Side-chain changes in a minibinder designed against B1L550

The starting design was a helical minibinder of 103 residues, modelled against the strands and neighbouring loops of its target, the protein with UniProt accession B1L550. All structures and binding outcomes described here were computed, and none was measured.

Target sequence: MRLPEELLERARDIHSEAPSHRIKLDRVGSFGLKVPVEFKGFLLLAEADVWVSLPEGRRGVDLSRQVEAIYELSNPPKDPFSLCREAAISLLEKLNYADSSGVSIRFDAPLQDGESLKYYGVEISSIASDEIINKIRVEILGMTACPCTAELIRAYKSSEIAATHTQRSLGILEVSTKAEHPDPDKLASIIERAMSSPLRTYTKRPDEGGLVIRSLSNARLAEDVVREMIHLFLEEFGHLPEDTHILAAVRSMESVHMHDIYAERSFSLDEIRKEISSH

Starting design: SREEKLEYHKLLLEAWKLIHEAMKLLREGNPEEALRLLEKAFELAQRAFELAEDDPFTRTALWLMAQIRELQAEAYKKLGDKERAKELKEEARELEEELGKLY

A model of the two together, with the target as the first chain:
């Protein structure tokens, strides 16, 4: 049943009333919106969340204005970083009762893999208030090889067998900064280089053998994969503001275990530099 | 192939442009012209769907096709053809269901 639109003039504006309980809310928004973005010349379907803060004295958020803000900016499709920042700013302009806004955009990013493409997960966000905070999370699968098992097998049959278990591992880099979002391809590259070997979408038998040999030659503990990610991150992105926050993590789906292995470190650039220099 | 990927994106960008023009026409009360644009947009999106080889590209094409069917349904509703509008909303729902299988 569709109600007459002239009733809108007679009805109370419920959203602008004070609530029964005067409690401010940190995030009120619309989540799971589908939006087109253009990334590296590709038109991709992304998923977006948009939100604003809600002061204690306001009962509700004008949700249709939130959705309009991001959809208006999505025509024509543009790069997801500009869309994210501009939509966050537009939300504060359109919903002037809020003291902060946020936009997240998630998509599968294509990465050249020989003559094929592979994909890695990207989630970006921009939080706007007196300043803008930009966050990016990159997740990409690679291969890891266990050095402990490799050493045991070497010691048992030192010249006959070079073997260890290998497995798929999910590498994660997350960066929160006042600077522009770091390039997701560079973050993905850091993760892949920290692992024992990259994963390929398609390989022929000689190439598969090469990937396995590379993994065995570059066996690393999950802890050392995380340490290598941090090392490589500092080489590439050590110029970011000192209050930039990073999370580096690996989840390894161990082939000989019933459970996953996980390693993680979070830090600010200021913190990690002091830690490294204290020796 | 690389040439097929370029054609795919060209088709979808053109379809998206037509979709936005049709949305404007619907707001201005011109559903007949909107339908002409949406018919062309659907042909372009369907051709892009046929070129898609990877799930992210297939998802994008299916999403555009579903949006076009929803807008066509809106246009027919404005023209008083509620049976055609209902058929197109059901097709949009079916396309969205197919899209969901690729996640």
């Amino acid at each position: 049943m569709r109600l007459p639109e002239e009733l809108l003039e007679r009805a109370r504006d419920i959203h602008s009333e004070a609530p029964s309980h005067r409690i401010k809310l940190d995030r009120v928004g619309s989540f799971g919106l589908k939006v087109p973005v253009e990334f590296k010349g590709f038109l991709l379907l992304a998923e977006a969340d948009v939100w604003v803060s809600l002061p204690e004295g306001r009962r509700g958020v004008d949700l249709s204005r939130q959705v309009e803000a991001i959809y208006e900016l999505s025509n024509p499709p543009k790069d997801p970083f500009s869309l994210c920042r501009e939509a966050a700013i537009s939300l504060l302009e359109k919903l002037n009762y809020a003291d902060s806004s946020g936009v997240s955009i998630r998509f599968d990013a294509p990465l050249q893999d020989g003559e094929s493409l592979k994909y890695y997960g990207v989630e970006i966000s921009s939080i706007a208030s007196d300043e803008i905070i930009n966050k990016i999370r990159v997740e990409i699968l690679g291969m890891t090889a266990c050095p402990c098992t490799a050493e045991l097998i070497r010691a048992y049959k030192s010249s006959e067998i070079a073997a260890t278990h290998t497995q798929r591992s999910l590498g994660i880099l997350e960066v929160s900064t006042k600077a522009e979002h770091p390039d997701p391809d560079k973050l993905a590259s850091i993760i892949e280089r920290a692992m024992s070997s990259p994963l390929r979408t398609y390989t022929k038998r000689p190439d598969e053998g090469g990937l396995v040999i590379r993994s065995l030659s570059n066996a690393r503990l999950a802890e050392d994969v995380v340490r290598e990610m941090i090392h490589l991150f500092l080489e590439e992105f050590g110029h970011l503001p000192e209050d930039t926050h990073i999370l580096a993590a690996v989840r390894s789906m161990e082939s000989v275990h019933m459970h996953d292995i996980y390693a993680e470190r979070s830090f600010s650039l200021d913190e990690i530099r002091k830690e490294i220099s204290s020796h | 192939s690389r040439e097929e990927k370029l054609e795919y994106h060209k088709l979808l960008l053109e379809a998206w442009k037509l979709i936005h023009e049709a949305m404007k026409l619907l707001r201005e009360g011109n559903p007949e012209e909107a339908l002409r644009l949406l018919e062309k947009a659907f042909e372009l999106a369907q051709r892009a769907f046929e070129l898609a080889e990877d799930d992210p590209f297939t998802r994008t094409a299916l999403w555009l096709m579903a949006q076009i069917r929803e807008l066509q349904a809106e246009a027919y509703k404005k023209l008083g053809d509620k049976e055609r509008a209902k058929e197109l909303k059901e097709e949009a729902r079916e396309l969205e269901e197919e899209l969901g299988k690729l996640y």

Helices 1 and 3 of the binder supplied most of the interface. In helix 1, K5 lay against target L117, H9 against target F42 and L43, W16 against target P36 and P77, and H20 against target N75. The binder's loop residue D54 hydrogen-bonded to target Y119. In helix 3, P56 met target D108 and Y119, F57 covered target F42, L44 and L117, and R59 formed a salt bridge with target D108. Binder T60 sat over the target strand from L43 to L45, W63 rested on target K34, P36 and L45, and L99 reached target L45 from helix 4.

In the first variant, W to H at position 16, the binder's predicted hold on the target was about the same. Histidine kept the contact with target P77 and gave up P36, but hydrogen-bonded to target N75. The polar contact may have offset the loss of ring surface. The starting design was retained.

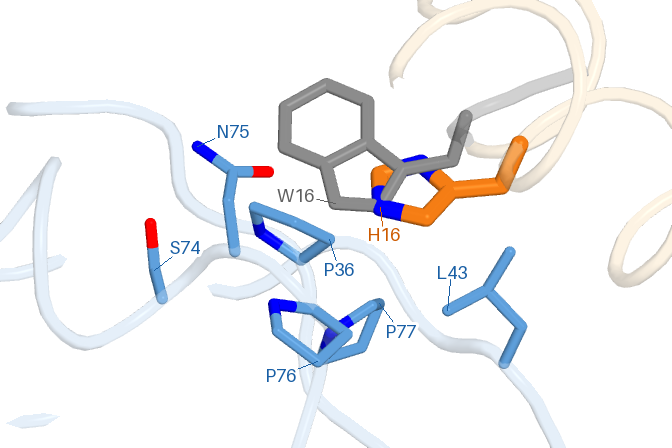
W to H at binder position 16, with the old side chain in gray, the new one in orange and target residues, including P36, N75 and P77, in blue. Only one of the repeated predictions is pictured each time, with dashes for its possible hydrogen bonds; the description keeps to bonds found in a majority of the models.

Per the model, L to M at position 99 probably left recognition of the target intact. Leucine had rested on target L45, whereas methionine only grazed target K34 and L45, and binder T60 lost contact with target L44. Close packing from this part of helix 4 thus seemed dispensable. The change was not kept.

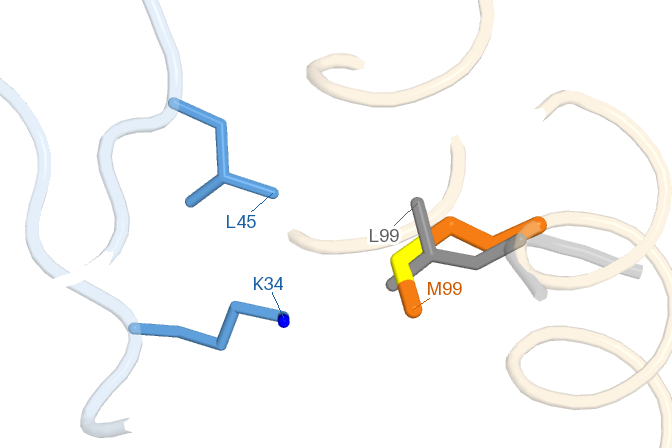
L to M at binder position 99, beside target K34 and L45.

Changing W to F at position 16 gave what was predicted to be a better binder. Phenylalanine preserved the contacts with target P36 and P77 and also reached target L43. Its smaller, wholly nonpolar ring probably fitted this patch of prolines and leucine more closely than the indole had. This variant became the best design so far.

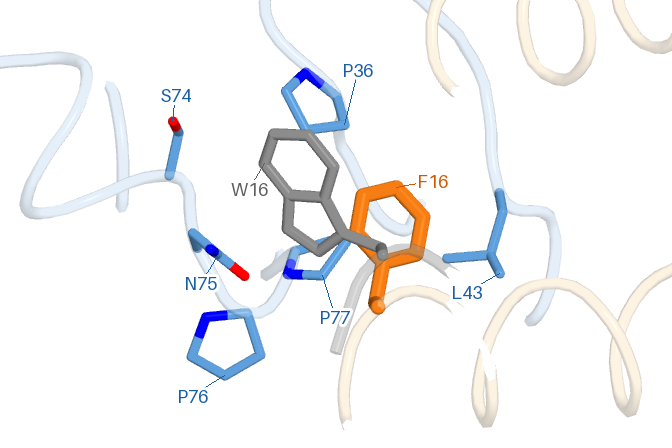
W to F at binder position 16, among target P36, L43, N75 and P77.

The variant with R to W at position 59 showed far poorer predicted binding. Arginine had paired with target D108 from helix 3, and with tryptophan the binder could not be placed reliably on the target. Loss of the charge pair, added bulk or both may have been responsible. Arginine was retained.

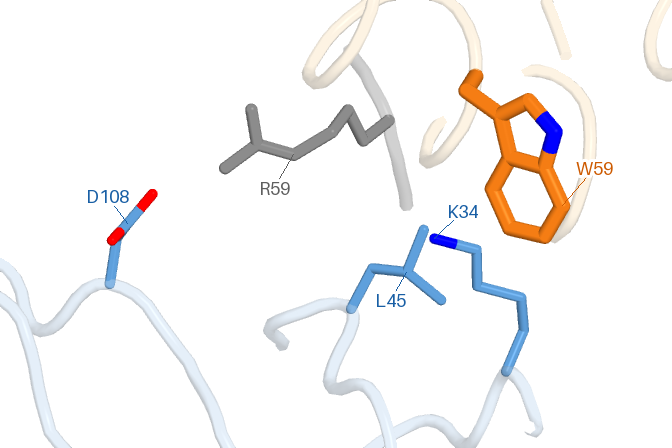
R to W at binder position 59, near target K34, L45 and D108.

With F to K at position 16, the binder's computed hold on the target was far weaker. No dependable bound arrangement emerged. Phenylalanine had covered target P36, L43 and P77, a nonpolar surface likely to offer little compensation for burying a charged amine. Phenylalanine stayed.

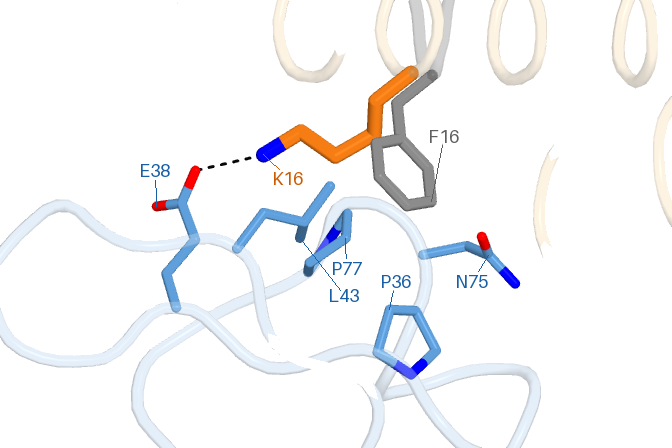
F to K at binder position 16, near target P36, E38, L43 and P77.

According to the model, T to Y at position 60 probably impaired recognition severely. Threonine had touched target L44 and hydrogen-bonded to the backbone of target L45, while the tyrosine variant had no well-defined position on the target. A large, rigid ring may not have fitted where helix 3 crossed the strand. The change was discarded.

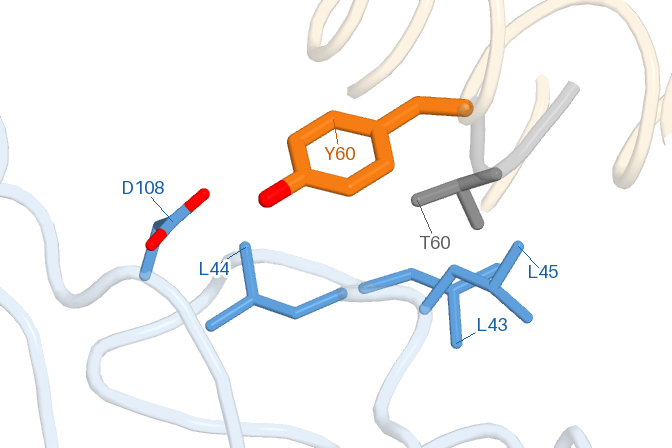
T to Y at binder position 60, with target L43, L44, L45 and D108.

Changing H to R at position 9 yielded a far better binder in the prediction. Histidine had contacted target F42 and L43 and hydrogen-bonded to the L43 backbone. Arginine stayed against L43, formed a salt bridge with target E38 and hydrogen-bonded to the backbone of target G41. Its reach and positive charge apparently outweighed the lost contacts, including that of binder F57 with target L44. The best design so far now carried R9 and F16.

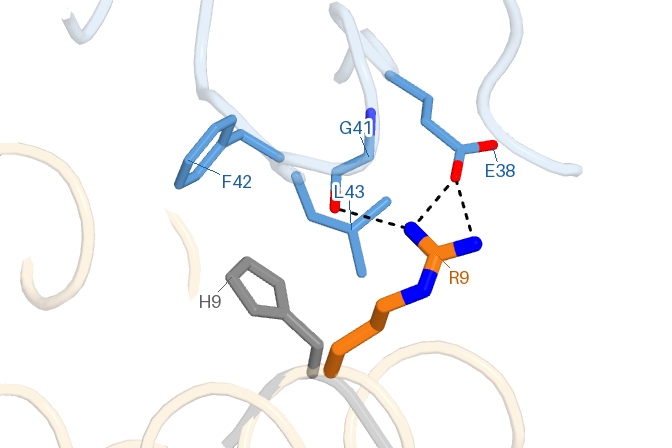
H to R at binder position 9, with target E38, G41, F42 and L43.

The variant combining R to Q at position 9, P to F at position 56 and K to R at position 77 showed far poorer computed binding. Its placement on the target was uncertain. Neutral glutamine could not have preserved the salt bridge to target E38, and phenylalanine replaced a compact proline that had lain against target Y119. Position 77, previously close to target R2, remained positively charged. The effects could not be separated, and none of the changes was kept.

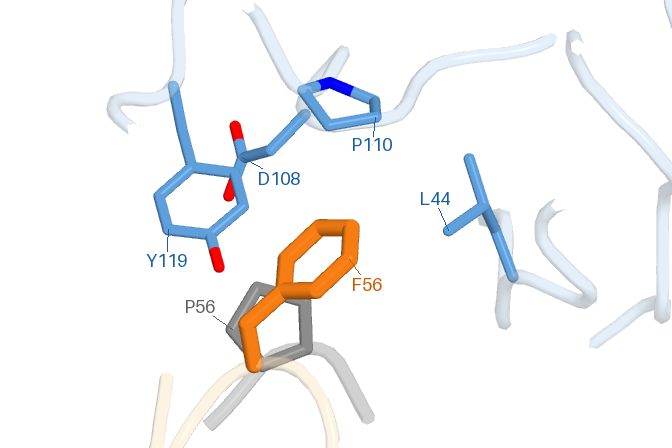
P to F at binder position 56, near target L44, D108, P110 and Y119.

With K to W at position 5, H to D at position 20 and R to P at position 59, the binder's predicted hold was far weaker. Tryptophan lay against target G41 and F42 instead of L117, and aspartate, like histidine in the best design so far, only brushed target N75. Proline touched target L45 but could not pair with D108, and may have strained helix 3. Binder D54 also lost target Y119, and binder F57 lost target L117. That side of the interface appeared to loosen, although no single change could be blamed. The variant was set aside.

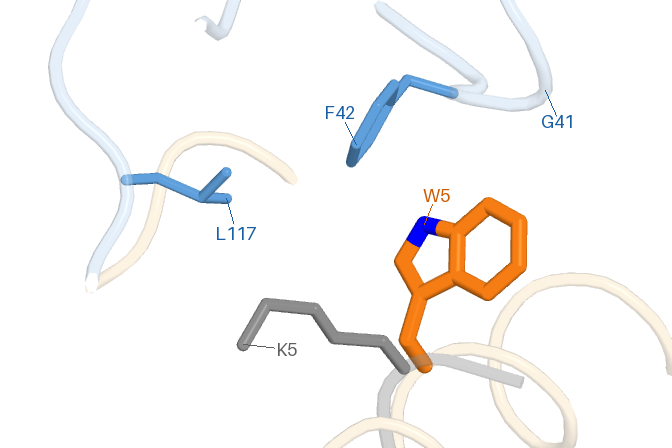
K to W at binder position 5, with target G41, F42 and L117.

Per the model, K to M at position 5 together with F to V at position 16 probably impaired recognition. Methionine met target L117 as lysine had, while valine touched target L43 and P77 but no longer reached P36. Binder R9 exchanged its bonds to target E38 and G41 for a hydrogen bond to the backbone of target K40, and binder L12 lost target L43. A new salt bridge from binder R2 to target E115 and contact between binder Y8 and target F42 seemingly did not compensate. Neither change was carried forward.

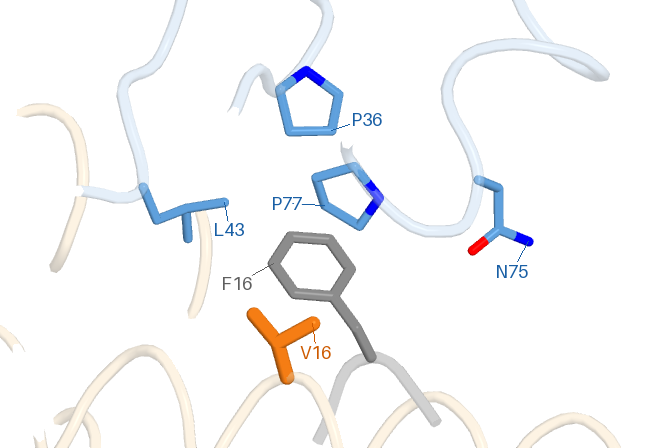
F to V at binder position 16, among target P36, L43, N75 and P77.

Combining K to Y at position 5, H to R at position 20 and T to L at position 60 gave a binder expected to be better. Tyrosine left target L117 for F42 and hydrogen-bonded to the backbone of target L43. Arginine turned a glancing contact with target N75 into a hydrogen bond and lay along N75 and P76. Leucine gave up threonine's hydrogen bonds to the target backbone but covered L43, L44 and L45, a plausible hydrophobic match. Binder F16 also gained contact with target N75, including a backbone hydrogen bond, and binder L99 reached target K34. Credit could not be assigned to any one change, and all three entered the best design so far.

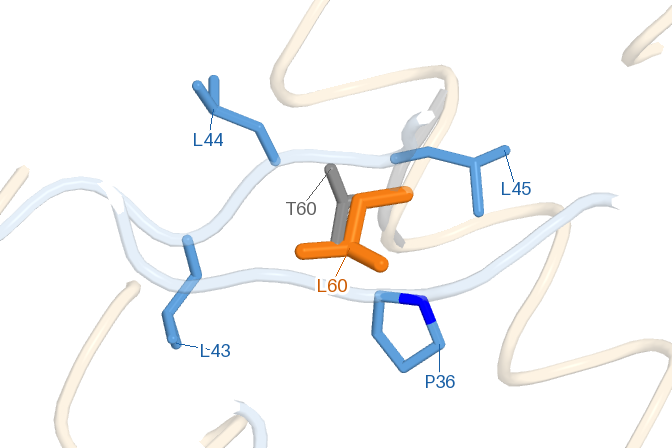
T to L at binder position 60, with target P36, L43, L44 and L45.

The variant with I to L at position 19 showed essentially unchanged predicted binding. Both side chains merely skimmed target N75 from helix 1, consistent with a peripheral role. Binder F57 regained target L44 without evident benefit, and isoleucine was retained.

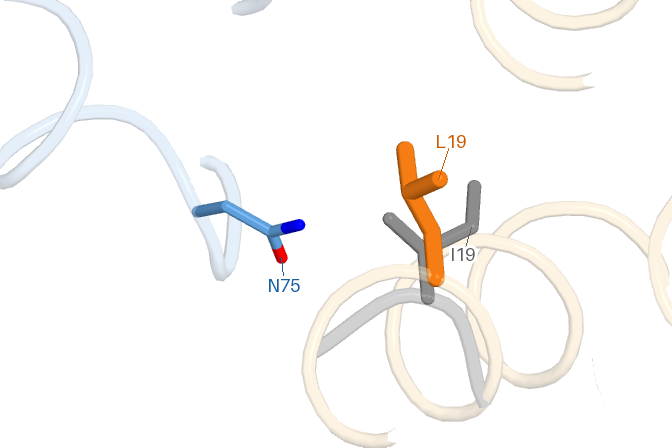
I to L at binder position 19, beside target N75.

With R to L at position 20, the binder's modelled hold was about the same. Leucine lost the hydrogen bond to target N75 and the contact with P76, and binder L99 parted from target K34, while binder Y5 gained a hydrogen bond to the backbone of target G41. Arginine's contacts therefore seemed either minor or readily offset. The change was not adopted.

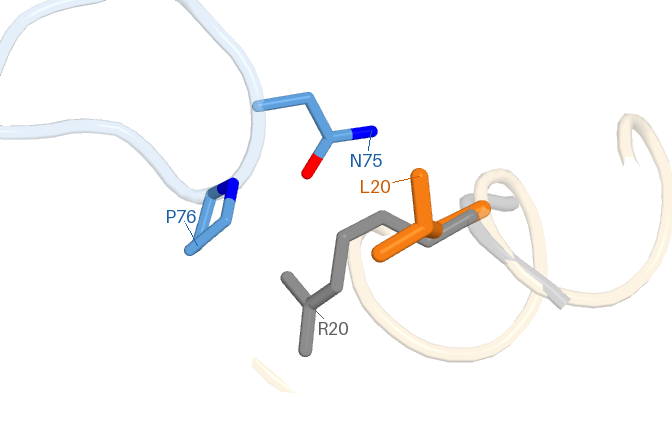
R to L at binder position 20, beside target N75 and P76.

In the model, W to V at position 63 with L to I at position 99 probably impaired recognition. Tryptophan had spanned target K34, P36 and L45, of which valine reached only L45. Isoleucine kept target K34 but lost L45. Binder Y103 also lost target K34, and binder K82 came near the like-charged target R2, although binder F57 and L60 gained target L44 and P36, respectively. Because position 99 had tolerated methionine, removal of the broad indole was the likelier cause, but it was not tested alone. Neither change was kept.

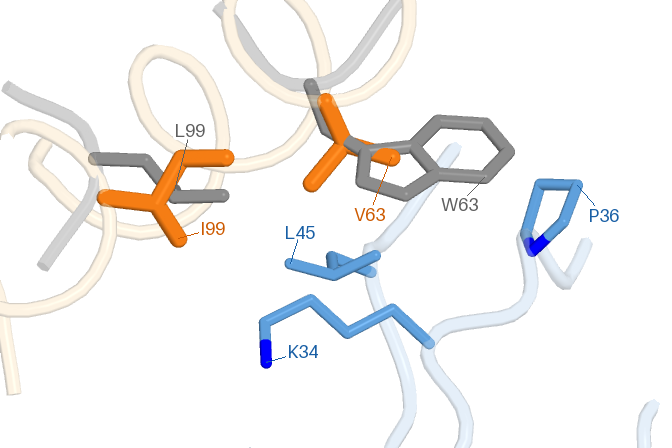
W to V at binder position 63 and L to I at position 99, with target K34, P36 and L45.

The best design overall carried Y5, R9, F16, R20 and L60, and was predicted to bind far better than the starting design.

Final design: SREEYLEYRKLLLEAFKLIREAMKLLREGNPEEALRLLEKAFELAQRAFELAEDDPFTRLALWLMAQIRELQAEAYKKLGDKERAKELKEEARELEEELGKLY

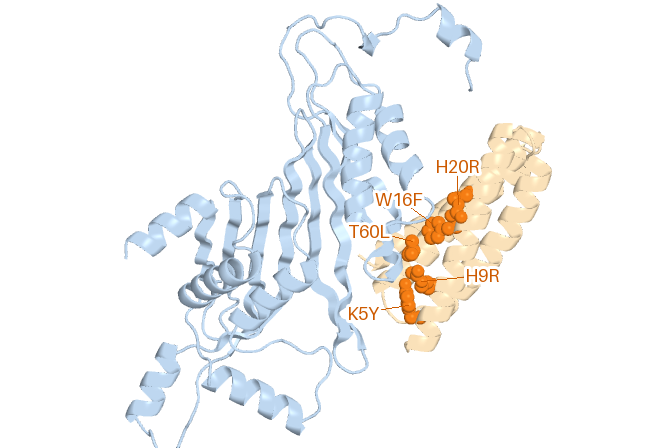
The whole final complex, with the target in pale blue, the binder in pale orange and the side chains that differ from the start as orange spheres.

Taken together, the predictions favored a binder that covered the nonpolar target surface around P36 and F42 to L45 and paired with the acidic residues flanking it. The clearest support, from single changes, was for arginine at binder position 9 facing target E38, arginine at 59 facing target D108, and phenylalanine at 16 against target P36 and P77. Tyrosine at 5, leucine at 60 and tryptophan at 63 were favored only on the evidence of combined changes. Binder D54, P56 and F57 covered target Y119, L117 and F42 but were never varied alone, whereas positions 19, 20 and 99 tolerated the single changes tried. The predictions argued against lysine at 16, a bulky aromatic ring at 60 and replacing either salt-bridging arginine, and, less certainly, against shrinking the rings at 16 or 63 to valine.